User: What is the target, and where is its site?

Target sequence: MLSAHELQQVLHNEIPLTQTIGIQVTECSPQRIELTAPLEPNINHKCTAFGGSLYSVAVLCGWSYVYQQMKLNQLTGHIVIQSSEVNYLQPVDGDIRAICEAENSPELKRFSKIYRRKGRARIHLQVKILFNNRVAVDFNGQYVVHC

Starting 89-residue minibinder: SEKEYIEAVIQILRMLKYQAMKKLKAAGGKSEELKKLIEGIKALKAKLHDNIDKLTYKEAKKMLFKVVPSLSEEEFEKLYKKAKEMLKY

Folding the sequences together gives this model.
């Protein structure tokens, strides 16, 4: 099982921009990935969180979820975002906190089966960024894994 | 509702935090006074966000001057005008 620290090292090593954003992995379990990033290096002209940083943390939260699921299933491959939809619902006036969670997902089981058979599979994930106990960003991403 | 006025106070806090962070960076990160100020501003912003429907403008303004006692009324009025412009769009 991949620890939060191990996943954070993977992100920082494989995707160097995550260091500049200041991404930290605060939870890494089979059901839930939580990423954080500090506000300061990620501010916009109004001194709230920059939309590009919000997108980056959200897409990487989903990426990290796929990475963890692949490790749990003893799979390797290249994870890419194929398409996404993002809705910016409220300003994020503090540190960025993104959550990706899914439970009892037949889609995850089907994903692993298809990937083993074909070397390519897709999965849809939802990621939420929270601020003040409210959803500030609603992210939906289609991820592709290939050999 | 006094939400509009409290949103302007929140915007002033964002501007003051940004100014304090620039000063702290220029000081090489070595000012405990600026660190304390930045943390006080963060805490007040969170409180205003949590209580925006429960507070009056007068209360929010009073809290601002308590966290940033060096701020003059003249400076506040300049920041308030600028904050209102920023919030129009």
């Amino acid at each position: 099982m991949l620890s939060a620290h191990e996943l954070q090292q993977v992100l920082h090593n494989e995707i160097p921009l995550t260091q500049t954003i200041g991404i930290q992995v605060t939870e890494c379990s089979p059901q839930r990935i939580e990423l954080t990033a500090p506000l300061e290096p990620n501010i916009n002209h109004k001194c709230t969180a920059f939309g590009g940083s919000l997108y980056s943390v959200a897409v990487l939260c989903g990426w990290s979820y796929v990475y963890q699921q692949m490790k749990l299933n003893q799979l390797t491959g290249h994870i890419v975002i194929q398409s996404s939809e993002v809705n910016y619902l409220q300003p994020v006036d503090g540190d960025i906190r993104a959550i990706c969670e899914a439970e009892n997902s037949p889609e995850l089981k089907r994903f692993s089966k298809i990937y083993r058979r074909k070397g390519r599979a897709r999965i849809h994930l939802q990621v939420k960024i929270l601020f003040n106990n409210r959803v500030a960003v609603d992210f939906n991403g289609q991820y592709v894994v290939h050999c | 509702s006094e939400k509009e006025y409290i949103e302007a106070v929140i915007q002033i806090l964002r501007m003051l935090k940004y100014q304090a962070m620039k000063k702290l960076k220029a000081a090489g990160g070595k000012s405990e006074e600026l660190k304390k100020l930045i943390e006080g501003i963060k805490a007040l912003k969170a409180k205003l966000h949590d209580n925006i429907d429960k507070l009056t403008y007068k209360e929010a303004k009073k809290m601002l001057f308590k966290v940033v006692p060096s701020l003059s009324e003249e400076e506040f009025e300049k920041l308030y005008k600028k904050a209102k412009e920023m919030l129009k769009y």

Model: It is a putative thioesterase domain-containing protein from an endosymbiont of Galathealinum brachiosum. The site is mostly loops, with Phe131 on a strand. All structures and outcomes here are predicted rather than measured, so real binding may differ.

User: Would the binder variant K17R+M86L be a stronger or a weaker candidate?

Model: Stronger, by prediction, so it becomes the parent sequence, the best so far. The start has no reliable placement. Now Arg17, on helix 1, forms a salt bridge with target Asp93 and hydrogen-bonds to the target backbone at Cys47 and Asp93. Binder Leu86 only grazes the target, suggesting arginine matters more, though neither mutation is isolated.

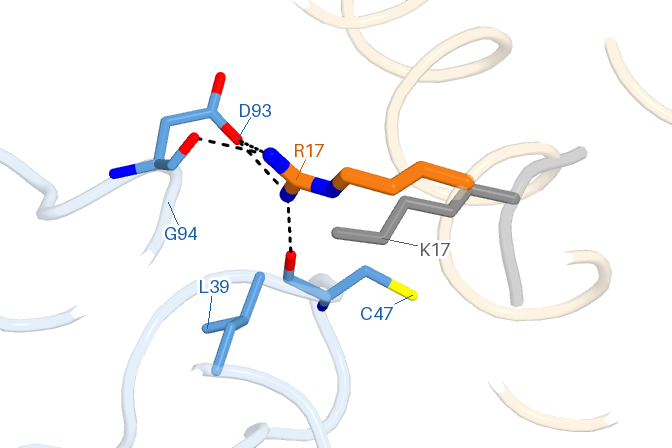
K17R near target Cys47 and Asp93, with the old side chain gray, the new orange and target residues blue. Each close-up shows one of several predicted models, with close polar atoms joined by dashes; the text counts only contacts that most of the models share.

User: Would Q11W+R14W+R17V be preferred over the parent sequence?

Model: No, the parent is predicted to bind far better. Its Gln11 hydrogen-bonds to the backbone of target Lys46, and both arginines pair with target Asp93. The hydrophobic replacements leave no dependable placement, plausibly because those polar links disappear.

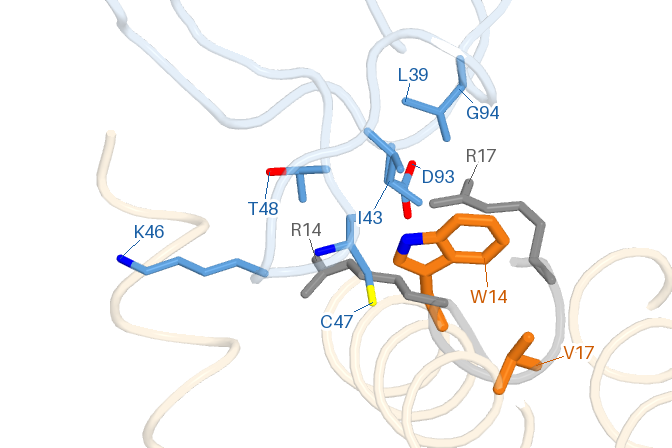
R14W+R17V near target Cys47, Thr48 and Asp93.

User: Which way does M21W shift affinity?

Model: Upward, as modelled, and it is kept. Methionine rests against target Glu40; the broader tryptophan also reaches target Pro41, which may explain the gain. Binder Arg17 meanwhile trades its bonds to target Cys47 and Asp93 for salt bridges with target Glu40 and Asp95.

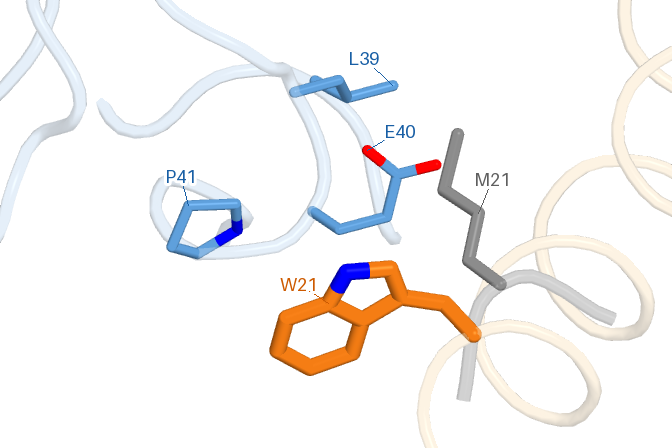
M21W near target Leu39, Glu40 and Pro41.

User: Does K45Y+Y89L compromise binding?

Model: Yes, predicted binding weakens. On helix 2, Tyr45 replaces a salt bridge to target Asp93 with a hydrogen bond and packing, while the binder's last residue loses its backbone hydrogen bond to target Lys46. Either change could be responsible.

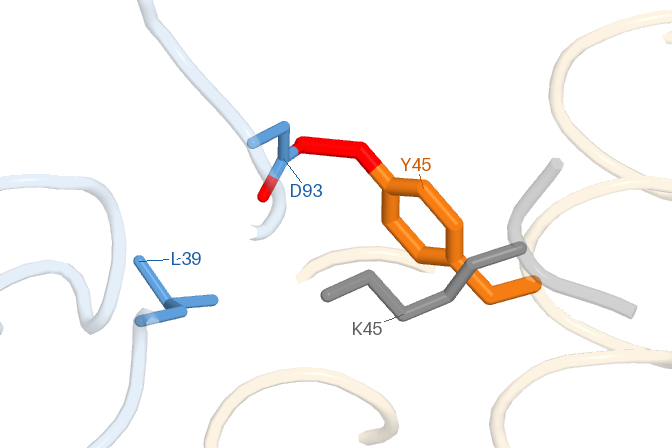
K45Y near target Leu39 and Asp93.

User: What does A46S+D50Q+K54S do to affinity?

Model: It raises predicted affinity, and all three carry forward. Binder positions 46 and 54 make no lasting contact before or after, and position 50 still just brushes target Asn132. The contacts don't explain this gain.

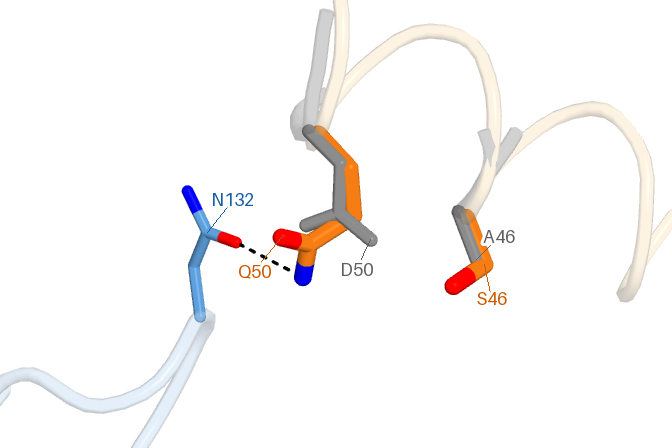
D50Q+A46S near target Asn132.

User: Would H49R make a stronger or a weaker candidate?

Model: Weaker, the prediction suggests. His49, on helix 2, hydrogen-bonds to target Asp93 and lies against it and target Phe131. Arginine gains a salt bridge with that aspartate but loses the packing, apparently a poor trade in this parent.

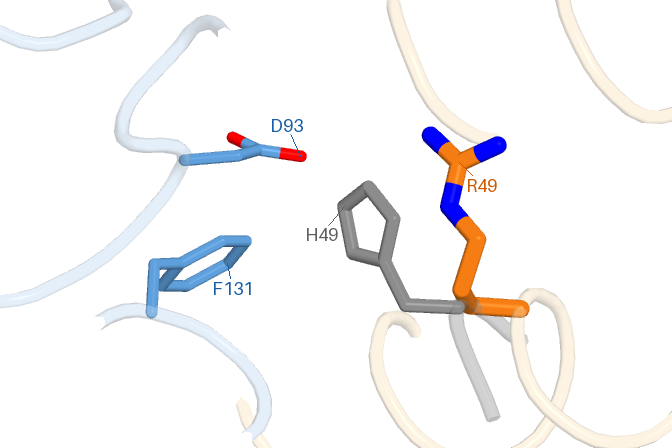
H49R near target Asp93 and Phe131.

User: Would H49R+S70D+Y89I be preferred over the parent sequence?

Model: No, the parent is expected to bind better. Arg49 holds no steady contact here, and binder Lys42 loses its salt bridge to target Asp95. Neither mutated loop position engages the target before or after, so losing histidine's contacts is a plausible cause.

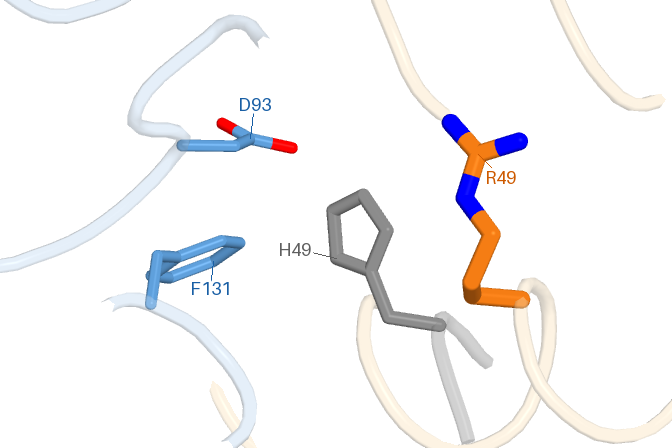
H49R beside target Asp93 and Phe131.

User: Predict the direction in which Y18R+K45I+H49R shifts affinity.

Model: Upward, by prediction, giving a new parent sequence. Arg18 lies against target Ile43 and Cys47, where tyrosine met target Glu40 and Ile43. Ile45 packs against target Asp93 in place of lysine's salt bridge. Arg49 now pairs with that aspartate, hydrogen-bonds to target Gln90 and the Pro91 backbone, and rests on target Pro91 and Phe131. Removing Lys45, a competing positive charge one helical turn away, may let arginine settle.

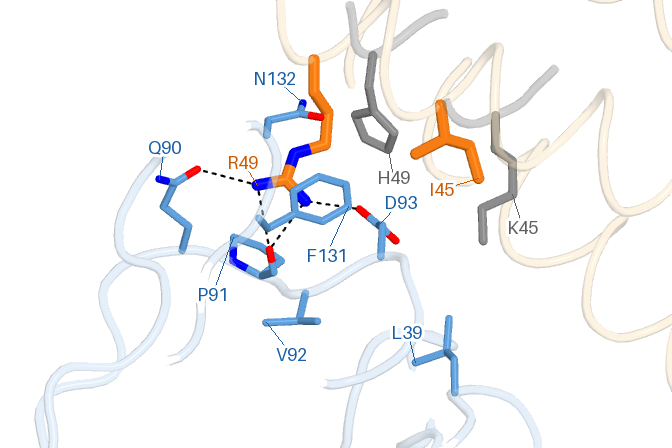
H49R+K45I near target Gln90, Pro91, Asp93 and Phe131.

User: Does R14A+R18A+L86E compromise binding?

Model: Yes, severely in the prediction, with no credible placement left. Alanine is probably too short to replace Arg14 against target Thr48 and Asp93, or Arg18 against target Ile43 and Cys47. The peripheral L86E may also contribute.

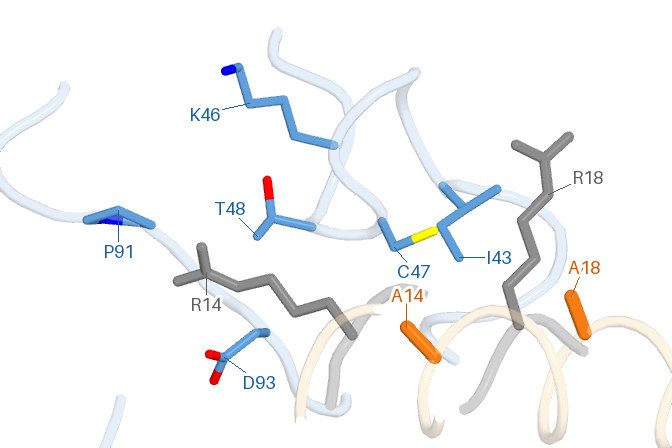
R14A+R18A near target Ile43, Cys47, Thr48 and Asp93.

User: What does R14G+S46D+R49P do to affinity?

Model: It sharply reduces computed affinity, and the binder sits differently. Both arginines' salt bridges to target Asp93 vanish. Ser46, which hydrogen-bonds to target Asn132 in the current parent, becomes a negative charge near target Asp95. Glycine and proline may also destabilize the helices.

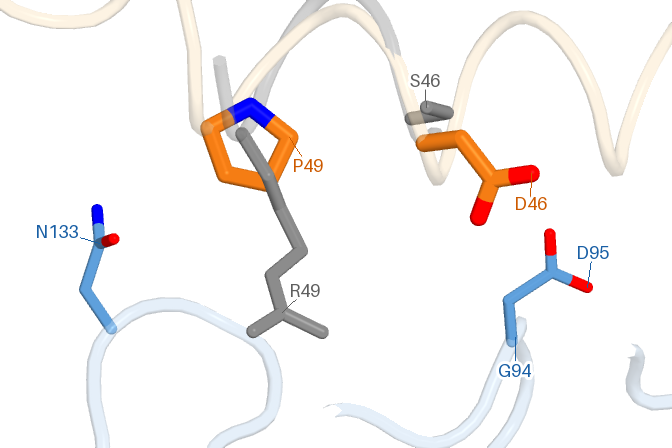
R49P+S46D near target Asp95 and Asn133, with the old binder laid onto the new pose.

User: Would R14H+R18M+Q50Y be stronger or weaker?

Model: Far weaker, as modelled, with no reliable placement. Gln50 only skims target Asn132, so the likelier cost is losing Arg14's salt bridge to target Asp93 and Arg18's fit against target Ile43 and Cys47.

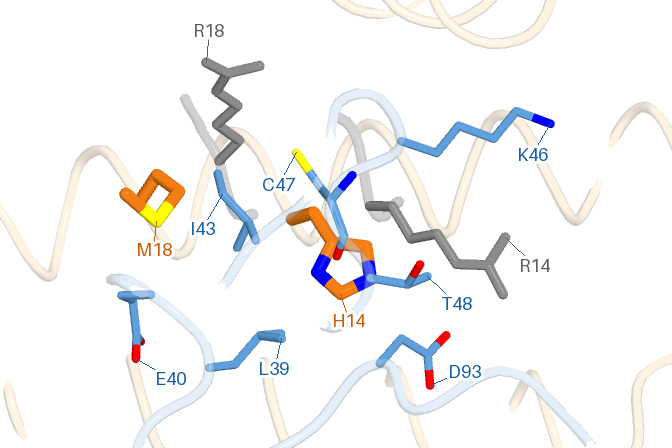
R14H+R18M near target Ile43, Cys47 and Asp93.

User: Would R49Y be preferred over the parent sequence?

Model: No, the parent's predicted binding is far better. Tyrosine merely grazes target Asn132, giving up arginine's contacts with target Gln90, Pro91, Asp93 and Phe131. A rigid, neutral ring apparently cannot reproduce that network.

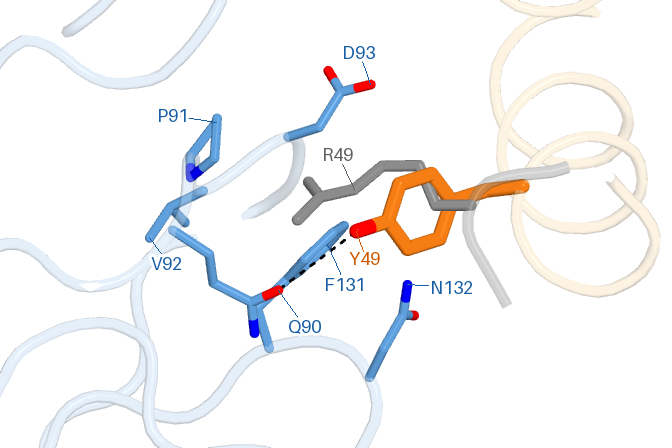
R49Y near target Gln90, Asp93, Phe131 and Asn132.

User: Which way does R17K+W21M shift affinity?

Model: Steeply downward, by prediction, and the placement becomes uncertain. In the parent, Trp21 covers target Leu39, Glu40 and Ile43, while Arg17 again pairs with target Asp93 and bonds to the target backbone. Lysine keeps the charge, so arginine's hydrogen-bonding geometry, tryptophan's breadth or both seem important.

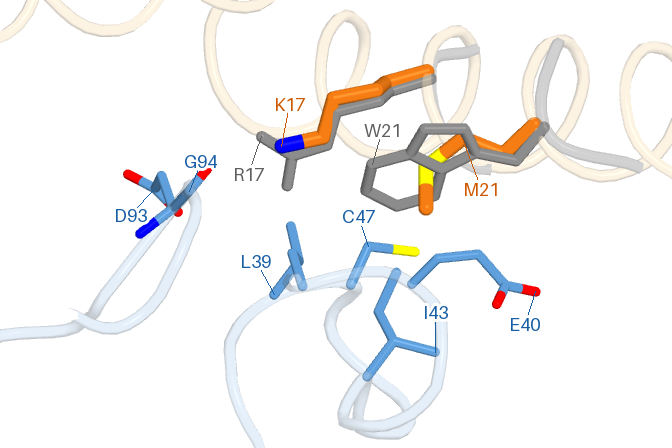
R17K+W21M near target Leu39, Glu40, Ile43 and Asp93.

User: Does Q11W compromise binding?

Model: Yes, modelled binding is far worse, with no convincing placement. Gln11's hydrogen bond to the backbone of target Lys46 is lost, and tryptophan may be too bulky here.

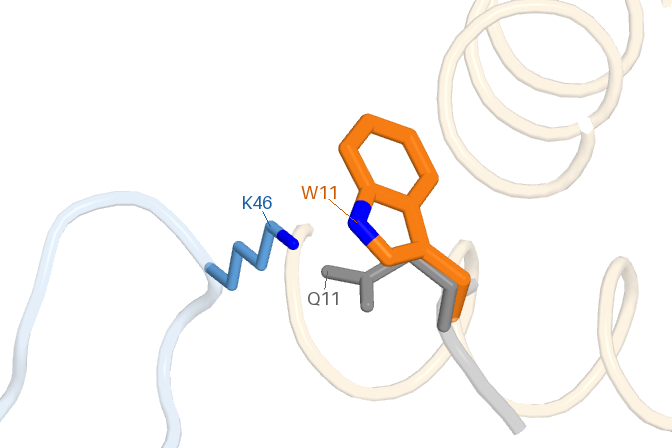
Q11W near target Lys46.

User: What does Q11N do to affinity?

Model: It reduces expected affinity. Asparagine keeps the amide but makes no lasting contact; being one carbon shorter, it probably cannot reach the backbone of target Lys46.

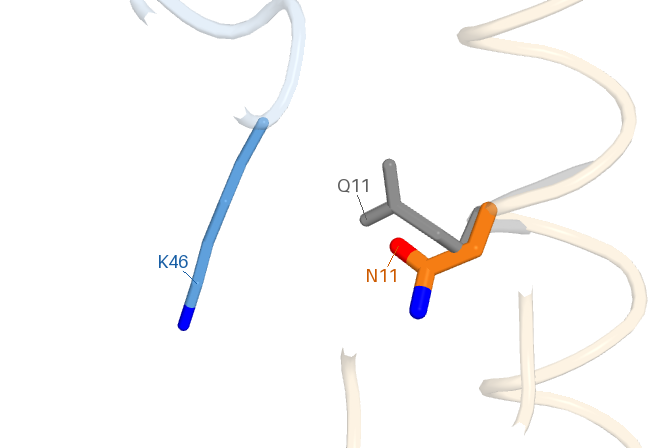
Q11N near target Lys46.

User: Would Y89I be a stronger or a weaker candidate?

Model: Stronger, in the prediction, and it joins the parent sequence. Tyr89 only brushes target Lys46, and isoleucine has no steady contact. Binder Arg14 gains packing against target Asp93, but the local contacts offer no clear explanation.

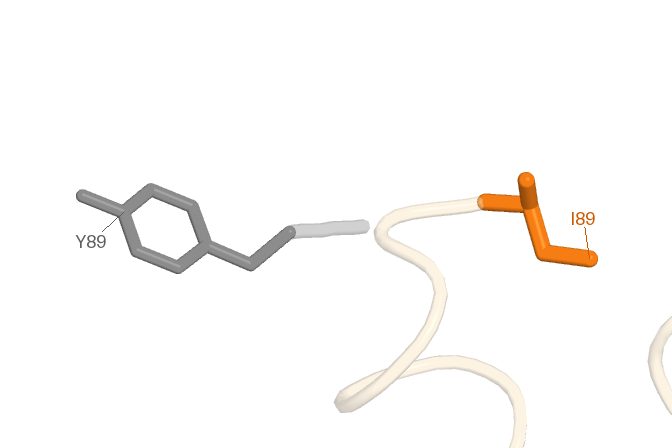
Y89I, with the old binder laid onto the new pose and no target residue close enough to draw.

User: Would R14E+I45V be preferred over the parent sequence?

Model: No, the parent is predicted to bind far better, and the variant has no trustworthy placement. Glutamate probably repels target Asp93, Arg14's partner. Valine may also pack less well against that aspartate, but this trial cannot separate the two.

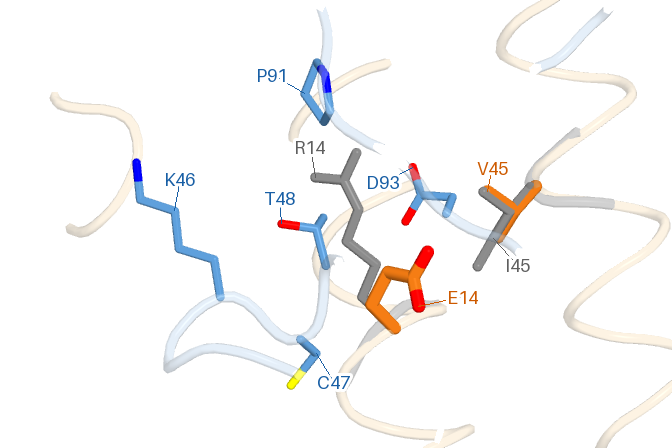
R14E+I45V near target Thr48 and Asp93, with the variant laid onto the earlier design's pose.

User: Predict the direction in which R49H shifts affinity.

Model: Downward, as computed. Histidine still meets target Asp93 and Phe131, but lacks the salt bridge and the hydrogen bonds to target Gln90 and Pro91. Histidine was favored earlier, so the preference at binder position 49 seems to depend on the surrounding residues.

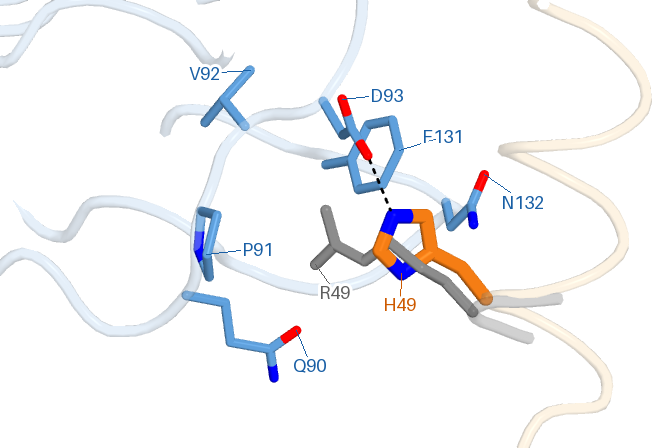
R49H near target Gln90, Pro91, Asp93 and Phe131.

User: Does I45Q+R49V compromise binding?

Model: Yes, predicted binding falls greatly. Gln45 hydrogen-bonds to target Asp93 instead of packing against it, while Val49 keeps none of arginine's contacts, probably the larger cost. Binder Trp21 also slips off target Leu39 and Ile43.

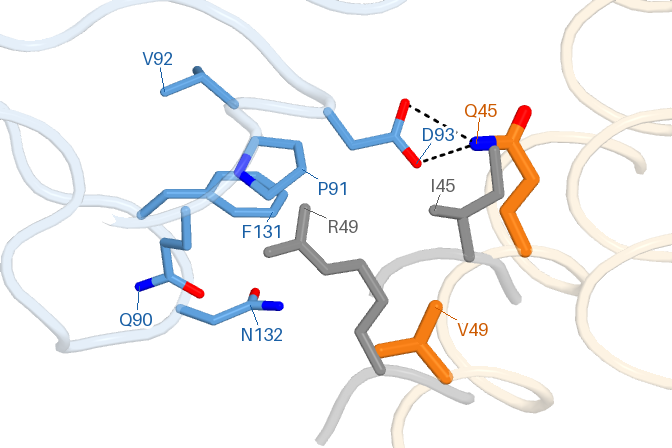
R49V+I45Q near target Gln90, Pro91, Asp93 and Phe131.

User: Which design is best overall?

Model: The parent carrying K17R+Y18R+M21W+K45I+A46S+H49R+D50Q+K54S+M86L+Y89I. It is predicted to bind far better than the start, with a confidently modelled interface.

Final sequence: SEKEYIEAVIQILRMLRRQAWKKLKAAGGKSEELKKLIEGIKALISKLRQNIDSLTYKEAKKMLFKVVPSLSEEEFEKLYKKAKELLKI

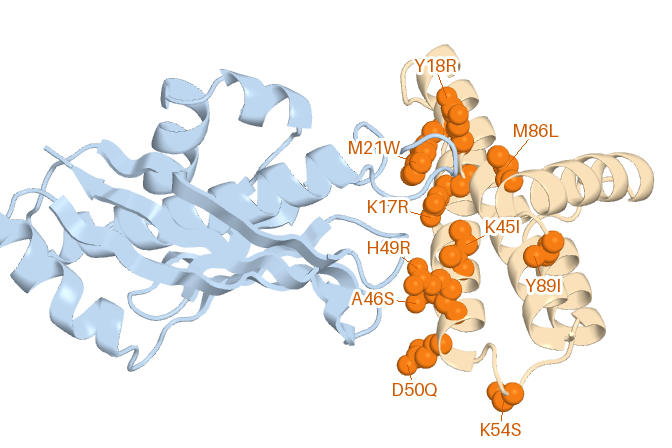
The final complex, with the target pale blue, the binder pale orange and side chains that differ from the start as orange spheres.

User: What does this target want from a binder?

Model: The predictions favor surrounding target Asp93 with arginines at binder positions 14, 17 and 49, which add backbone hydrogen bonds or packing to their charge. Arg49 is favored only once Ile45 and Arg18 accompany it.

On helix 1, they favor glutamine at 11, long enough to reach the target backbone, arginine at 18 against target Ile43 and Cys47, and a broad tryptophan at 21 over target Leu39, Glu40 and Ile43. On helix 2, nonpolar Ile45 packs against target Asp93, and small, polar Ser46 bonds to target Asn132. Support is most direct for interface positions 11, 21 and 49, each mutated alone.

They disfavor bulky or shortened side chains at 11, tyrosine at 49, and combinations that strip away the interface arginines, put proline in helix 2 or bring acidic residues near target Asp93 and Asp95.